# Side-chain substitutions in a minibinder for a Clostridium helix-turn-helix domain protein

The target was a helix-turn-helix domain protein from Clostridium, possibly represented here by a single domain.

Target sequence: MKKGEKLRLLRENKKLTREALGNEINYSPQMIYKIEVGEKEPSLKFLNTVIKYFEVPVSFFIDEVFDELFNDIRSKDLEDIIINKADLEYRGKILSREEREFILDSINKSLELYYKHININK

Starting minibinder: SSEDEEQLEQIFKILKALLEALKKVDSDKSLNKREKREAIYAILKIIARLVREAQEALEKIEDEKIKREFERRYDEIVDEIFNFFVRIENQ

Here is the predicted structure of the unmutated complex.
Amino acid sequence: MKKGEKLRLLRENKKLTREALGNEINYSPQMIYKIEVGEKEPSLKFLNTVIKYFEVPVSFFIDEVFDELFNDIRSKDLEDIIINKADLEYRGKILSREEREFILDSINKSLELYYKHININK
Amino acid sequence: SSEDEEQLEQIFKILKALLEALKKVDSDKSLNKREKREAIYAILKIIARLVREAQEALEKIEDEKIKREFERRYDEIVDEIFNFFVRIENQ
């Protein structure tokens, strides 16, 4: 089943419009539409809300849950983004592995200097 | 089959231990945020693999009573793992 089709199935089984569902779960119908058609990945909070509203087991959305868990952890880690994100661009140029490593090293050194500066000026 | 049932028992035991490991990592004051994220990510990779293996083993169980009991236990541990991640996201 394609991403978002599970949500559409649950909503249509209860004969709810996107507007009616949005009123029940406090999300805009535009957000629900984007998730149903795969334009937007559901957040962990959104998944928790619909799991509880529709009273389905978490395993019903297991693929969506793991996709979101992995994306959420990785999207917050700058090192992982710089090193591992596919086709990472800067000003329209895809960065090479060597360029990414150089950038990460420069960030680390800059933060070391910044933290030393804060400690000295306290 | 009994091999699939034994595999599920082992998977559930390991998943419960991994959930406890997640809780310990989250509460470990000696770890900074990056160290916690890396540990949680590593544990999550193992959890995801074991959950997939559990699904495969569940599909192979032919006795419907036995299958439903293992499915109940599977749903319970998956719910607990999910609830852990919901809780820490709200922090």

Nothing was tested at the bench, so all the structures and binding outcomes described here are a model's predictions.

## 1. F82L

The F82L substitution made the candidate far less likely to bind, by the model, than the starting design, which remained the baseline. Phe82, on the binder's third helix, had rested against target Leu44, Asn48, Ile51, Val58 and Val65. Leucine reached only Val58, the pose shifted, and binder Asp79 lost its hydrogen bond to the backbone of that valine. Although hydrophobic, leucine was probably too small to span a site that the broad aromatic ring had filled.

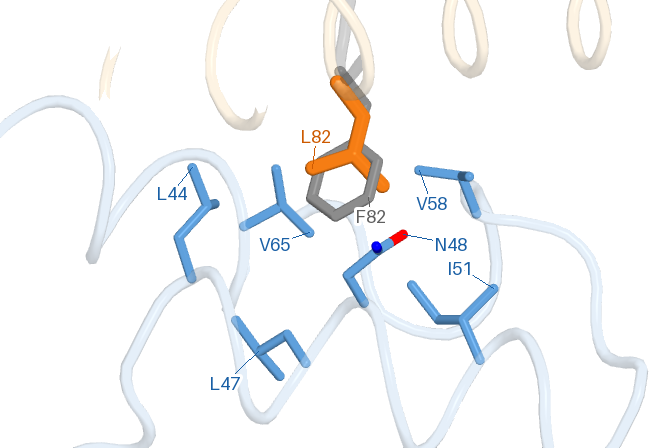
F82L beside target Leu44, Leu47, Asn48, Ile51, Val58 and Val65, with the old side chain gray, the new one orange and the target's residues blue. The close-ups each come from a single predicted structure, whose polar contacts are dashed; the description keeps to bonds found in a majority of the models.

## 2. I40L

With I40L, the predicted likelihood of binding was about the same, and the baseline stood. Ile40, on the binder's second helix, had only grazed target Ile73, and leucine did likewise. Exchanging one isomer for another at the rim of the interface apparently mattered little.

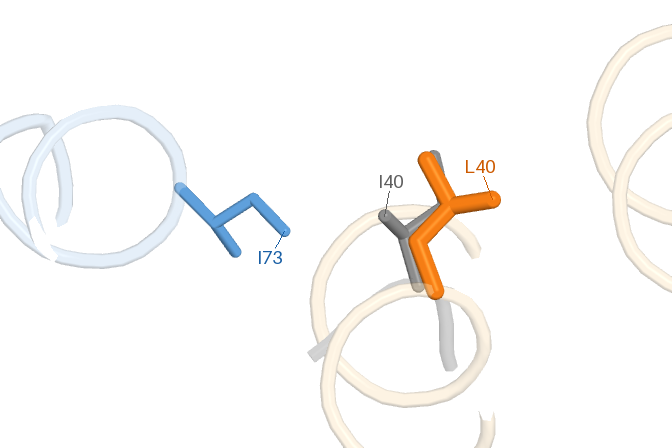
I40L shown with target Ile73.

## 3. F85V

The model judged the F85V candidate much less likely to bind, and it was discarded. Valine preserved the contact that Phe85, on the third helix, had made with target Leu69. The losses appeared on the second helix, where binder Tyr41 parted from target Phe70 and Arg74, and binder Leu44 from target Phe66. This suggested that the large ring helped hold neighboring side chains against the target.

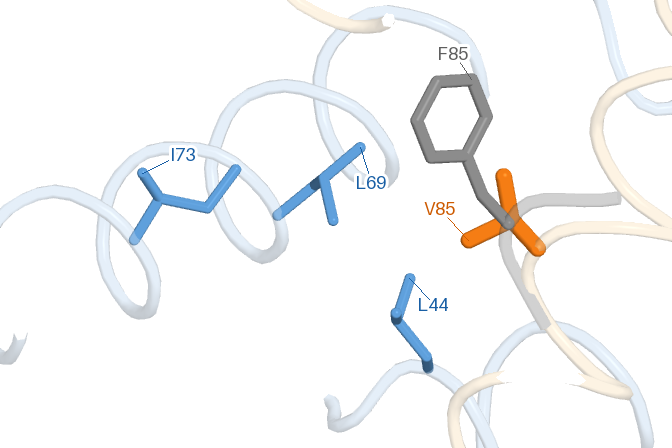
F85V near target Leu44, Leu69 and Ile73.

## 4. F82H and E89N

Together, F82H and E89N left the candidate far less likely to bind in the model, so neither was kept. Histidine retained target Asn48, Val58 and Val65 but gave up target Leu44 and Ile51. Binder Asp79 again lost its hydrogen bond, while binder Val78 gained a contact with target Ile62. Asn89 still met target Leu44, without the like-charge pairing of Glu89 with target Asp72. The effects could not be separated, but a smaller, more polar ring in a largely hydrophobic site was a plausible cause, consistent with F82L.

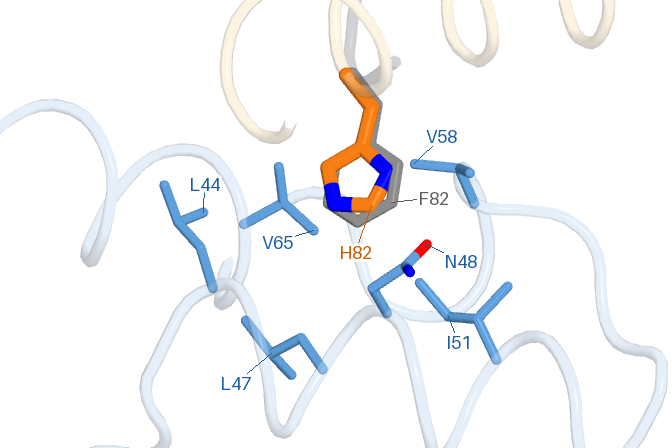
F82H among target Leu44, Leu47, Asn48, Ile51, Val58 and Val65.

## 5. F85A

F85A gave a candidate that was, by the model, much less likely to bind than the baseline, and it was dropped. Even alanine stayed in contact with target Leu69. However, binder Leu44 came away from target Phe66 and Leu69, and the hydrogen bond from binder Asp79 disappeared. As with valine, removing bulk at position 85 seemed to loosen the surrounding interface.

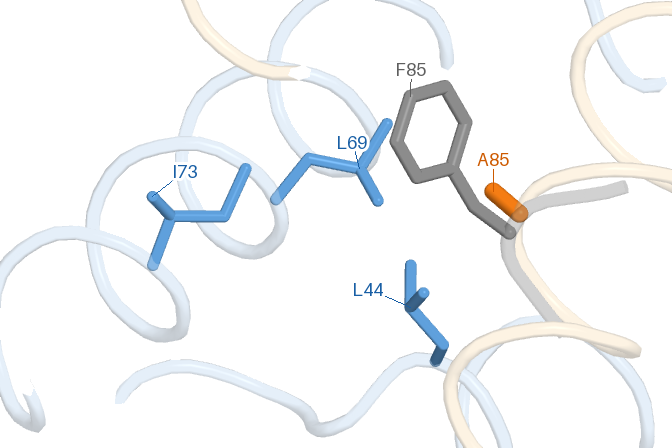
F85A alongside target Leu44, Leu69 and Ile73.

## 6. V51I and V86I

The candidate carrying V51I and V86I was predicted to be about as likely to bind as the baseline, which was retained. Binder Ile51 lay against target Ile62 and Phe66, and binder Ile86 against target Leu44 and Asn48, just as the valines had. Binder Phe82 lost touch with target Leu44. Both sites appeared to accept a slightly larger branched side chain, although the added carbons found no new partners.

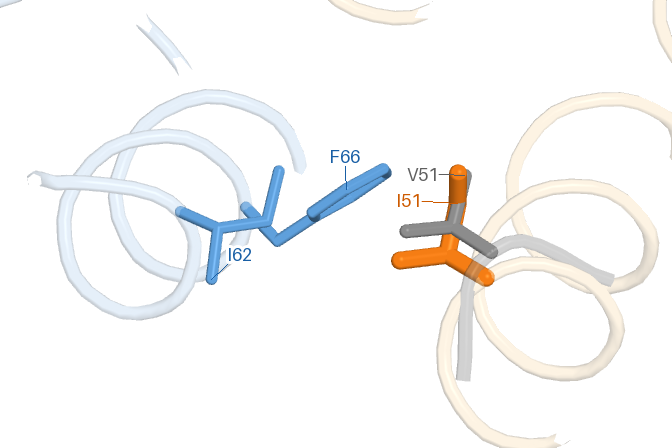
V51I next to target Ile62 and Phe66.

## 7. K45N and F85L

Combining K45N with F85L made binding far less likely in the prediction, and the pair was set aside. Binder Asn45 kept the lysine's contact with target Phe70, but Leu85 merely brushed target Leu44, Val65 and Leu69. Binder Leu44 separated from target Phe66, binder Phe82 separated from target Leu44, and the Asp79 hydrogen bond was lost. The resemblance to F85V and F85A pointed toward the missing ring, though K45N could have contributed.

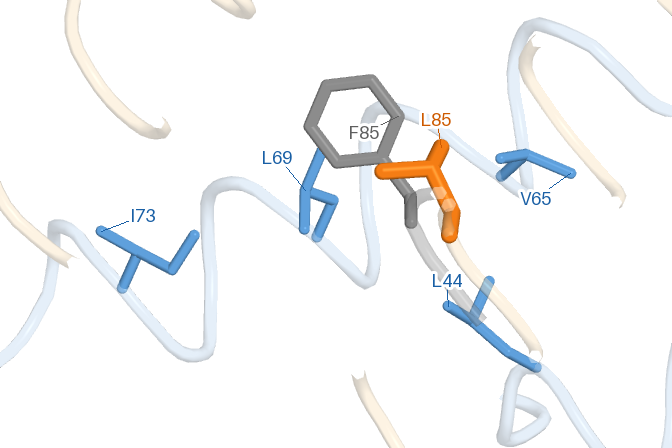
F85L with target Leu44, Val65, Leu69 and Ile73.

## 8. E38K and A42P

E38K and A42P left the modelled chance of binding essentially unchanged and were not adopted. Both positions lay on the binder's second helix, and neither engaged the target consistently before or after. Proline usually strains a helix because it cannot donate a backbone hydrogen bond, so its apparent tolerance here deserved caution.

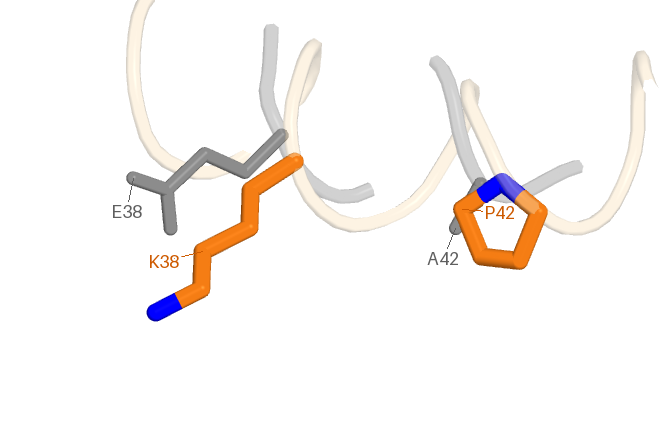
E38K and A42P, with no target residue close enough to be drawn.

## 9. I14K

By the model, the I14K candidate was about equally likely to bind, and the baseline did not change. Position 14, on the binder's first helix, had no lasting contact with the target as either isoleucine or lysine. Elsewhere, binder Tyr41 lost its contact with target Arg74 at no evident cost.

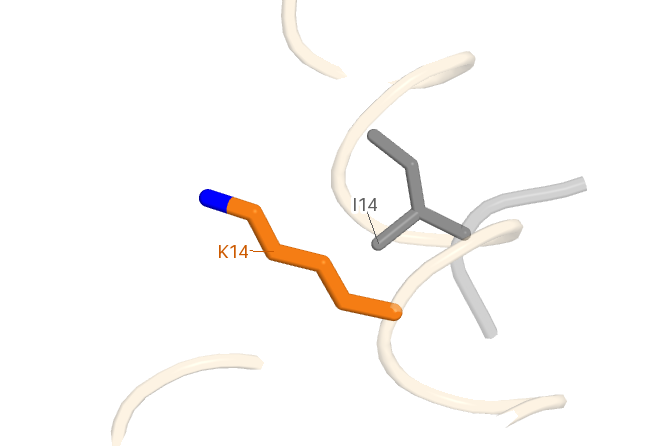
I14K, with no target residue near enough to appear.

## 10. R52Y

R52Y made the candidate more likely to bind, according to the model, and it became the baseline. Arg52, on the second helix, had formed no persistent contact with the target. Tyrosine settled against target Ile62, Asp63 and Phe66 and made a hydrogen bond to Asp63. The gain probably reflected a match to this mixed surface, with a rigid ring covering the hydrophobic side chains and a hydroxyl able to pair with the carboxylate.

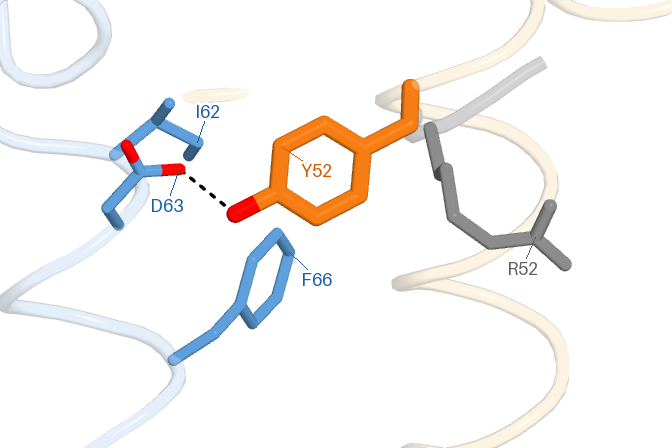
R52Y beside target Ile62, Asp63 and Phe66.

## 11. L44M

The L44M candidate was computed to be far less likely to bind than the Tyr52 baseline and was not carried forward. Binder Leu44, on the second helix, had fitted against target Phe66, Leu69 and Phe70. Methionine kept Leu69 and Phe70 but missed Phe66, and binder Tyr52 lost target Ile62. Binder Glu89 no longer lay close to target Asp72, but any relief of repulsion was evidently insufficient. The site seemed to favor leucine's compact, branched shape over a flexible chain of similar size.

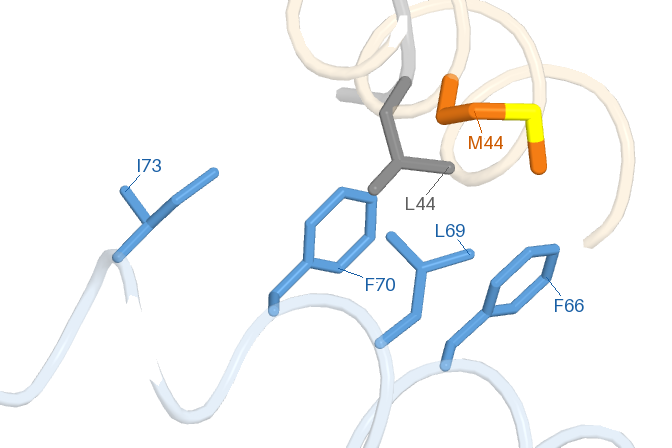
L44M near target Phe66, Leu69, Phe70 and Ile73.

## 12. L44W and D79L

With L44W and D79L, the candidate was much less likely to bind, by the model, and the baseline held. The binder could not be placed on the target with confidence, so no new contacts could be described. Tryptophan may have been too bulky for the space that binder Leu44 had occupied. Leucine at position 79 also lacked the carboxylate that had hydrogen-bonded to the backbone of target Val58. Either substitution, or both, could have been responsible.

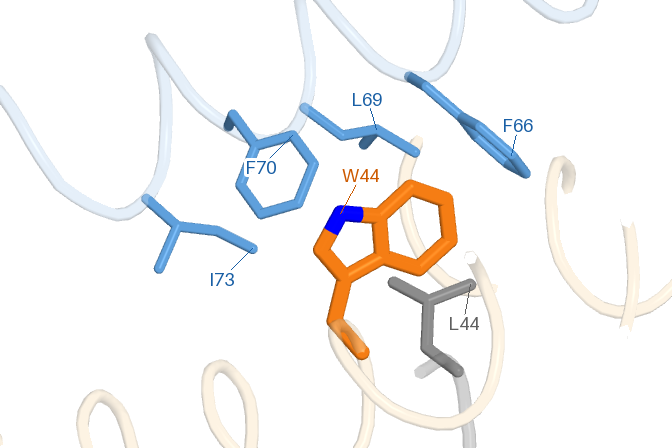
L44W shown with target Phe66, Leu69, Phe70 and Ile73.

## 13. S1M

S1M made no appreciable difference to the predicted likelihood of binding and was not retained. The residue sat in a loop at the binder's amino terminus, where neither serine nor methionine made regular contact with the target.

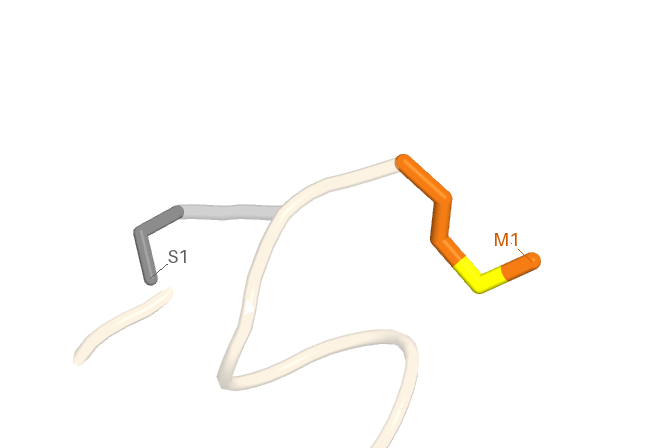
S1M, with the old binder laid onto the new pose and no target residue close enough to be drawn.

## 14. I46K and A48K

The model found the candidate with I46K and A48K more likely to bind, and both substitutions joined R52Y in the new baseline. Position 46, on the second helix, stayed off the target. Lys48 lay against target Phe66 and Phe70, as alanine had, and binder Glu89 ceased to sit near target Asp72. Lysine's long hydrocarbon stem may have covered the aromatic rings more fully, and the added positive charge may have suited nearby acidic target residues. The contacts alone did not explain the gain, and neither substitution was tried separately.

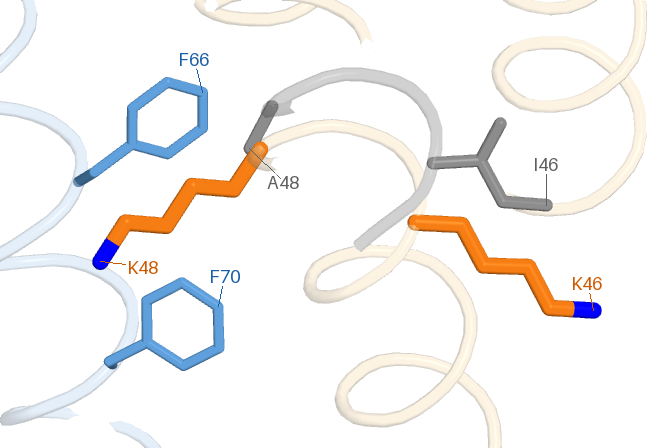
A48K and I46K, shown with target Phe66 and Phe70.

## 15. Q55M and F70Y

After Q55M and F70Y, binding was modelled as about as likely as before, so the baseline stayed. Binder Gln55 had skimmed target Ile62, whereas methionine made no consistent contact. The binder's own residue 70, on the third helix, remained outside the interface with either ring. Binder Glu89 returned to the vicinity of target Asp72 without a clear penalty, suggesting that this repulsion was minor.

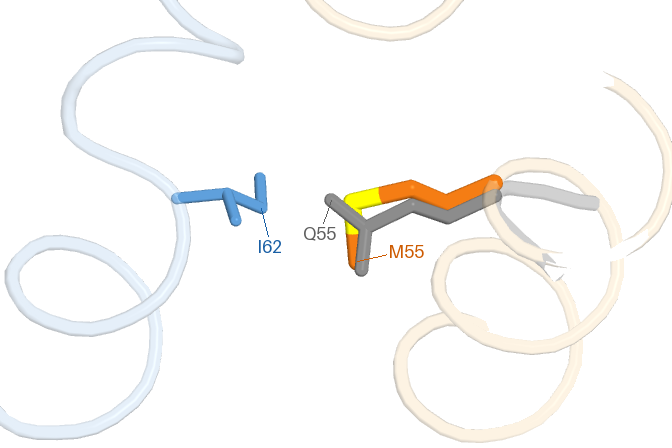
Q55M with target Ile62.

## 16. K45E and E89S

The K45E and E89S candidate was neither clearly more nor less likely to bind, by the model, and was not taken further. Binder Glu45 leaned on target Phe70 as lysine had, which suggested that this contact relied on the hydrocarbon stem more than the charge. Ser89 only just reached target Leu44, against which glutamate had rested. Both positions seemed permissive, although opposing effects could have cancelled.

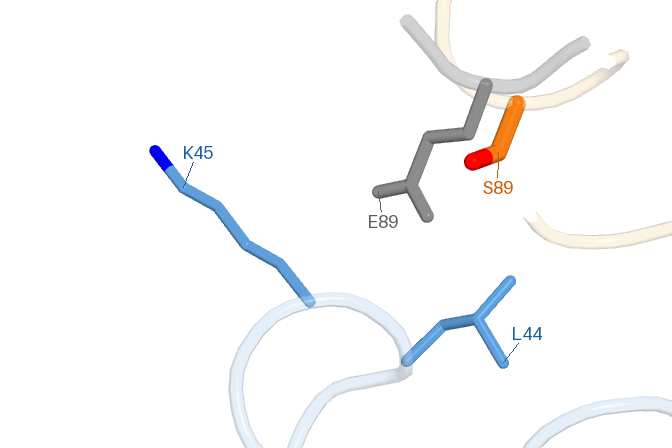
E89S near target Leu44 and Lys45.

## 17. R37K and L44F

R37K with L44F produced a candidate predicted to be less likely to bind, and the baseline was kept. On the second helix, Lys37 retained the arginine's contact with target Ile73 but no longer met the like-charged target Lys76. Binder Phe44 kept target Phe66, Leu69 and Phe70 and added Ile73. However, binder Lys45 and Lys48 lost target Phe70, and binder Ile47 lost target Phe66. The larger ring may have gained its contact by holding its neighbors away, though R37K could not be excluded as a cause.

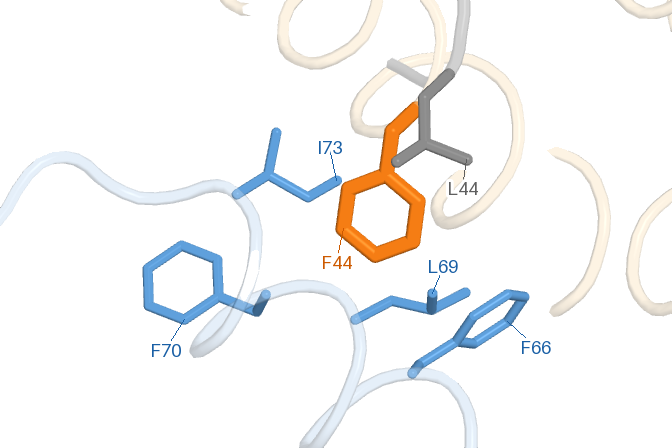
L44F among target Phe66, Leu69, Phe70 and Ile73.

## The resulting design

The best design overall carried I46K, A48K and R52Y. By the model, it was far more likely to bind than the starting minibinder, and its interface was predicted with confidence.

Final sequence: SSEDEEQLEQIFKILKALLEALKKVDSDKSLNKREKREAIYAILKKIKRLVYEAQEALEKIEDEKIKREFERRYDEIVDEIFNFFVRIENQ

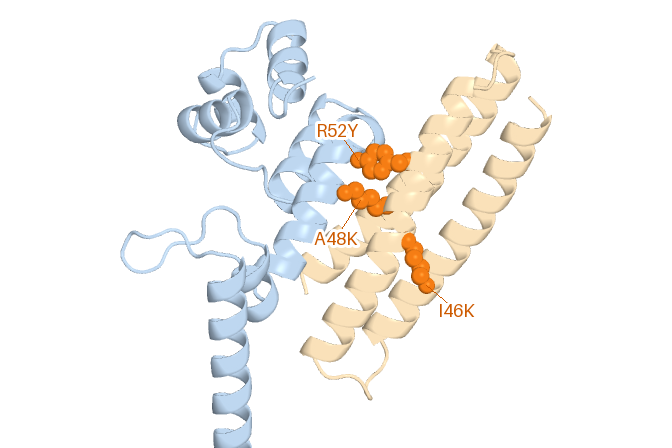
The whole final complex, with the target pale blue, the binder pale orange and the side chains that differ from the start as orange spheres.

## What the predictions favored

The predictions favored close hydrophobic fit along the binder's second and third helices. On the second, Leu44 met target Phe66, Leu69 and Phe70, supported by binder Tyr41, Ile47 and Val51. On the third, Phe82 filled the site around target Ile51, Val58 and Val65, and Phe85 covered target Leu69. Every candidate that replaced Leu44, Phe82 or Phe85 was predicted to be less likely to bind, even when the replacement was hydrophobic.

Around this core, the model favored tyrosine at binder position 52, which in the final complex lay against target Phe66 and hydrogen-bonded to target Asp63. It also favored lysines at 46 and 48, as a pair. Binder Asp75 supplied a hydrogen bond to target Ser59, while Asp79 still touched target Val58 without its earlier hydrogen bond. Binder positions 51 and 86 accepted valine or isoleucine, and 45 and 89 tolerated the change to glutamate and serine together.

The changes to avoid, on these predictions, were smaller or more polar side chains at binder position 82, loss of the aromatic bulk at 85, and a more flexible or larger residue in place of leucine at 44.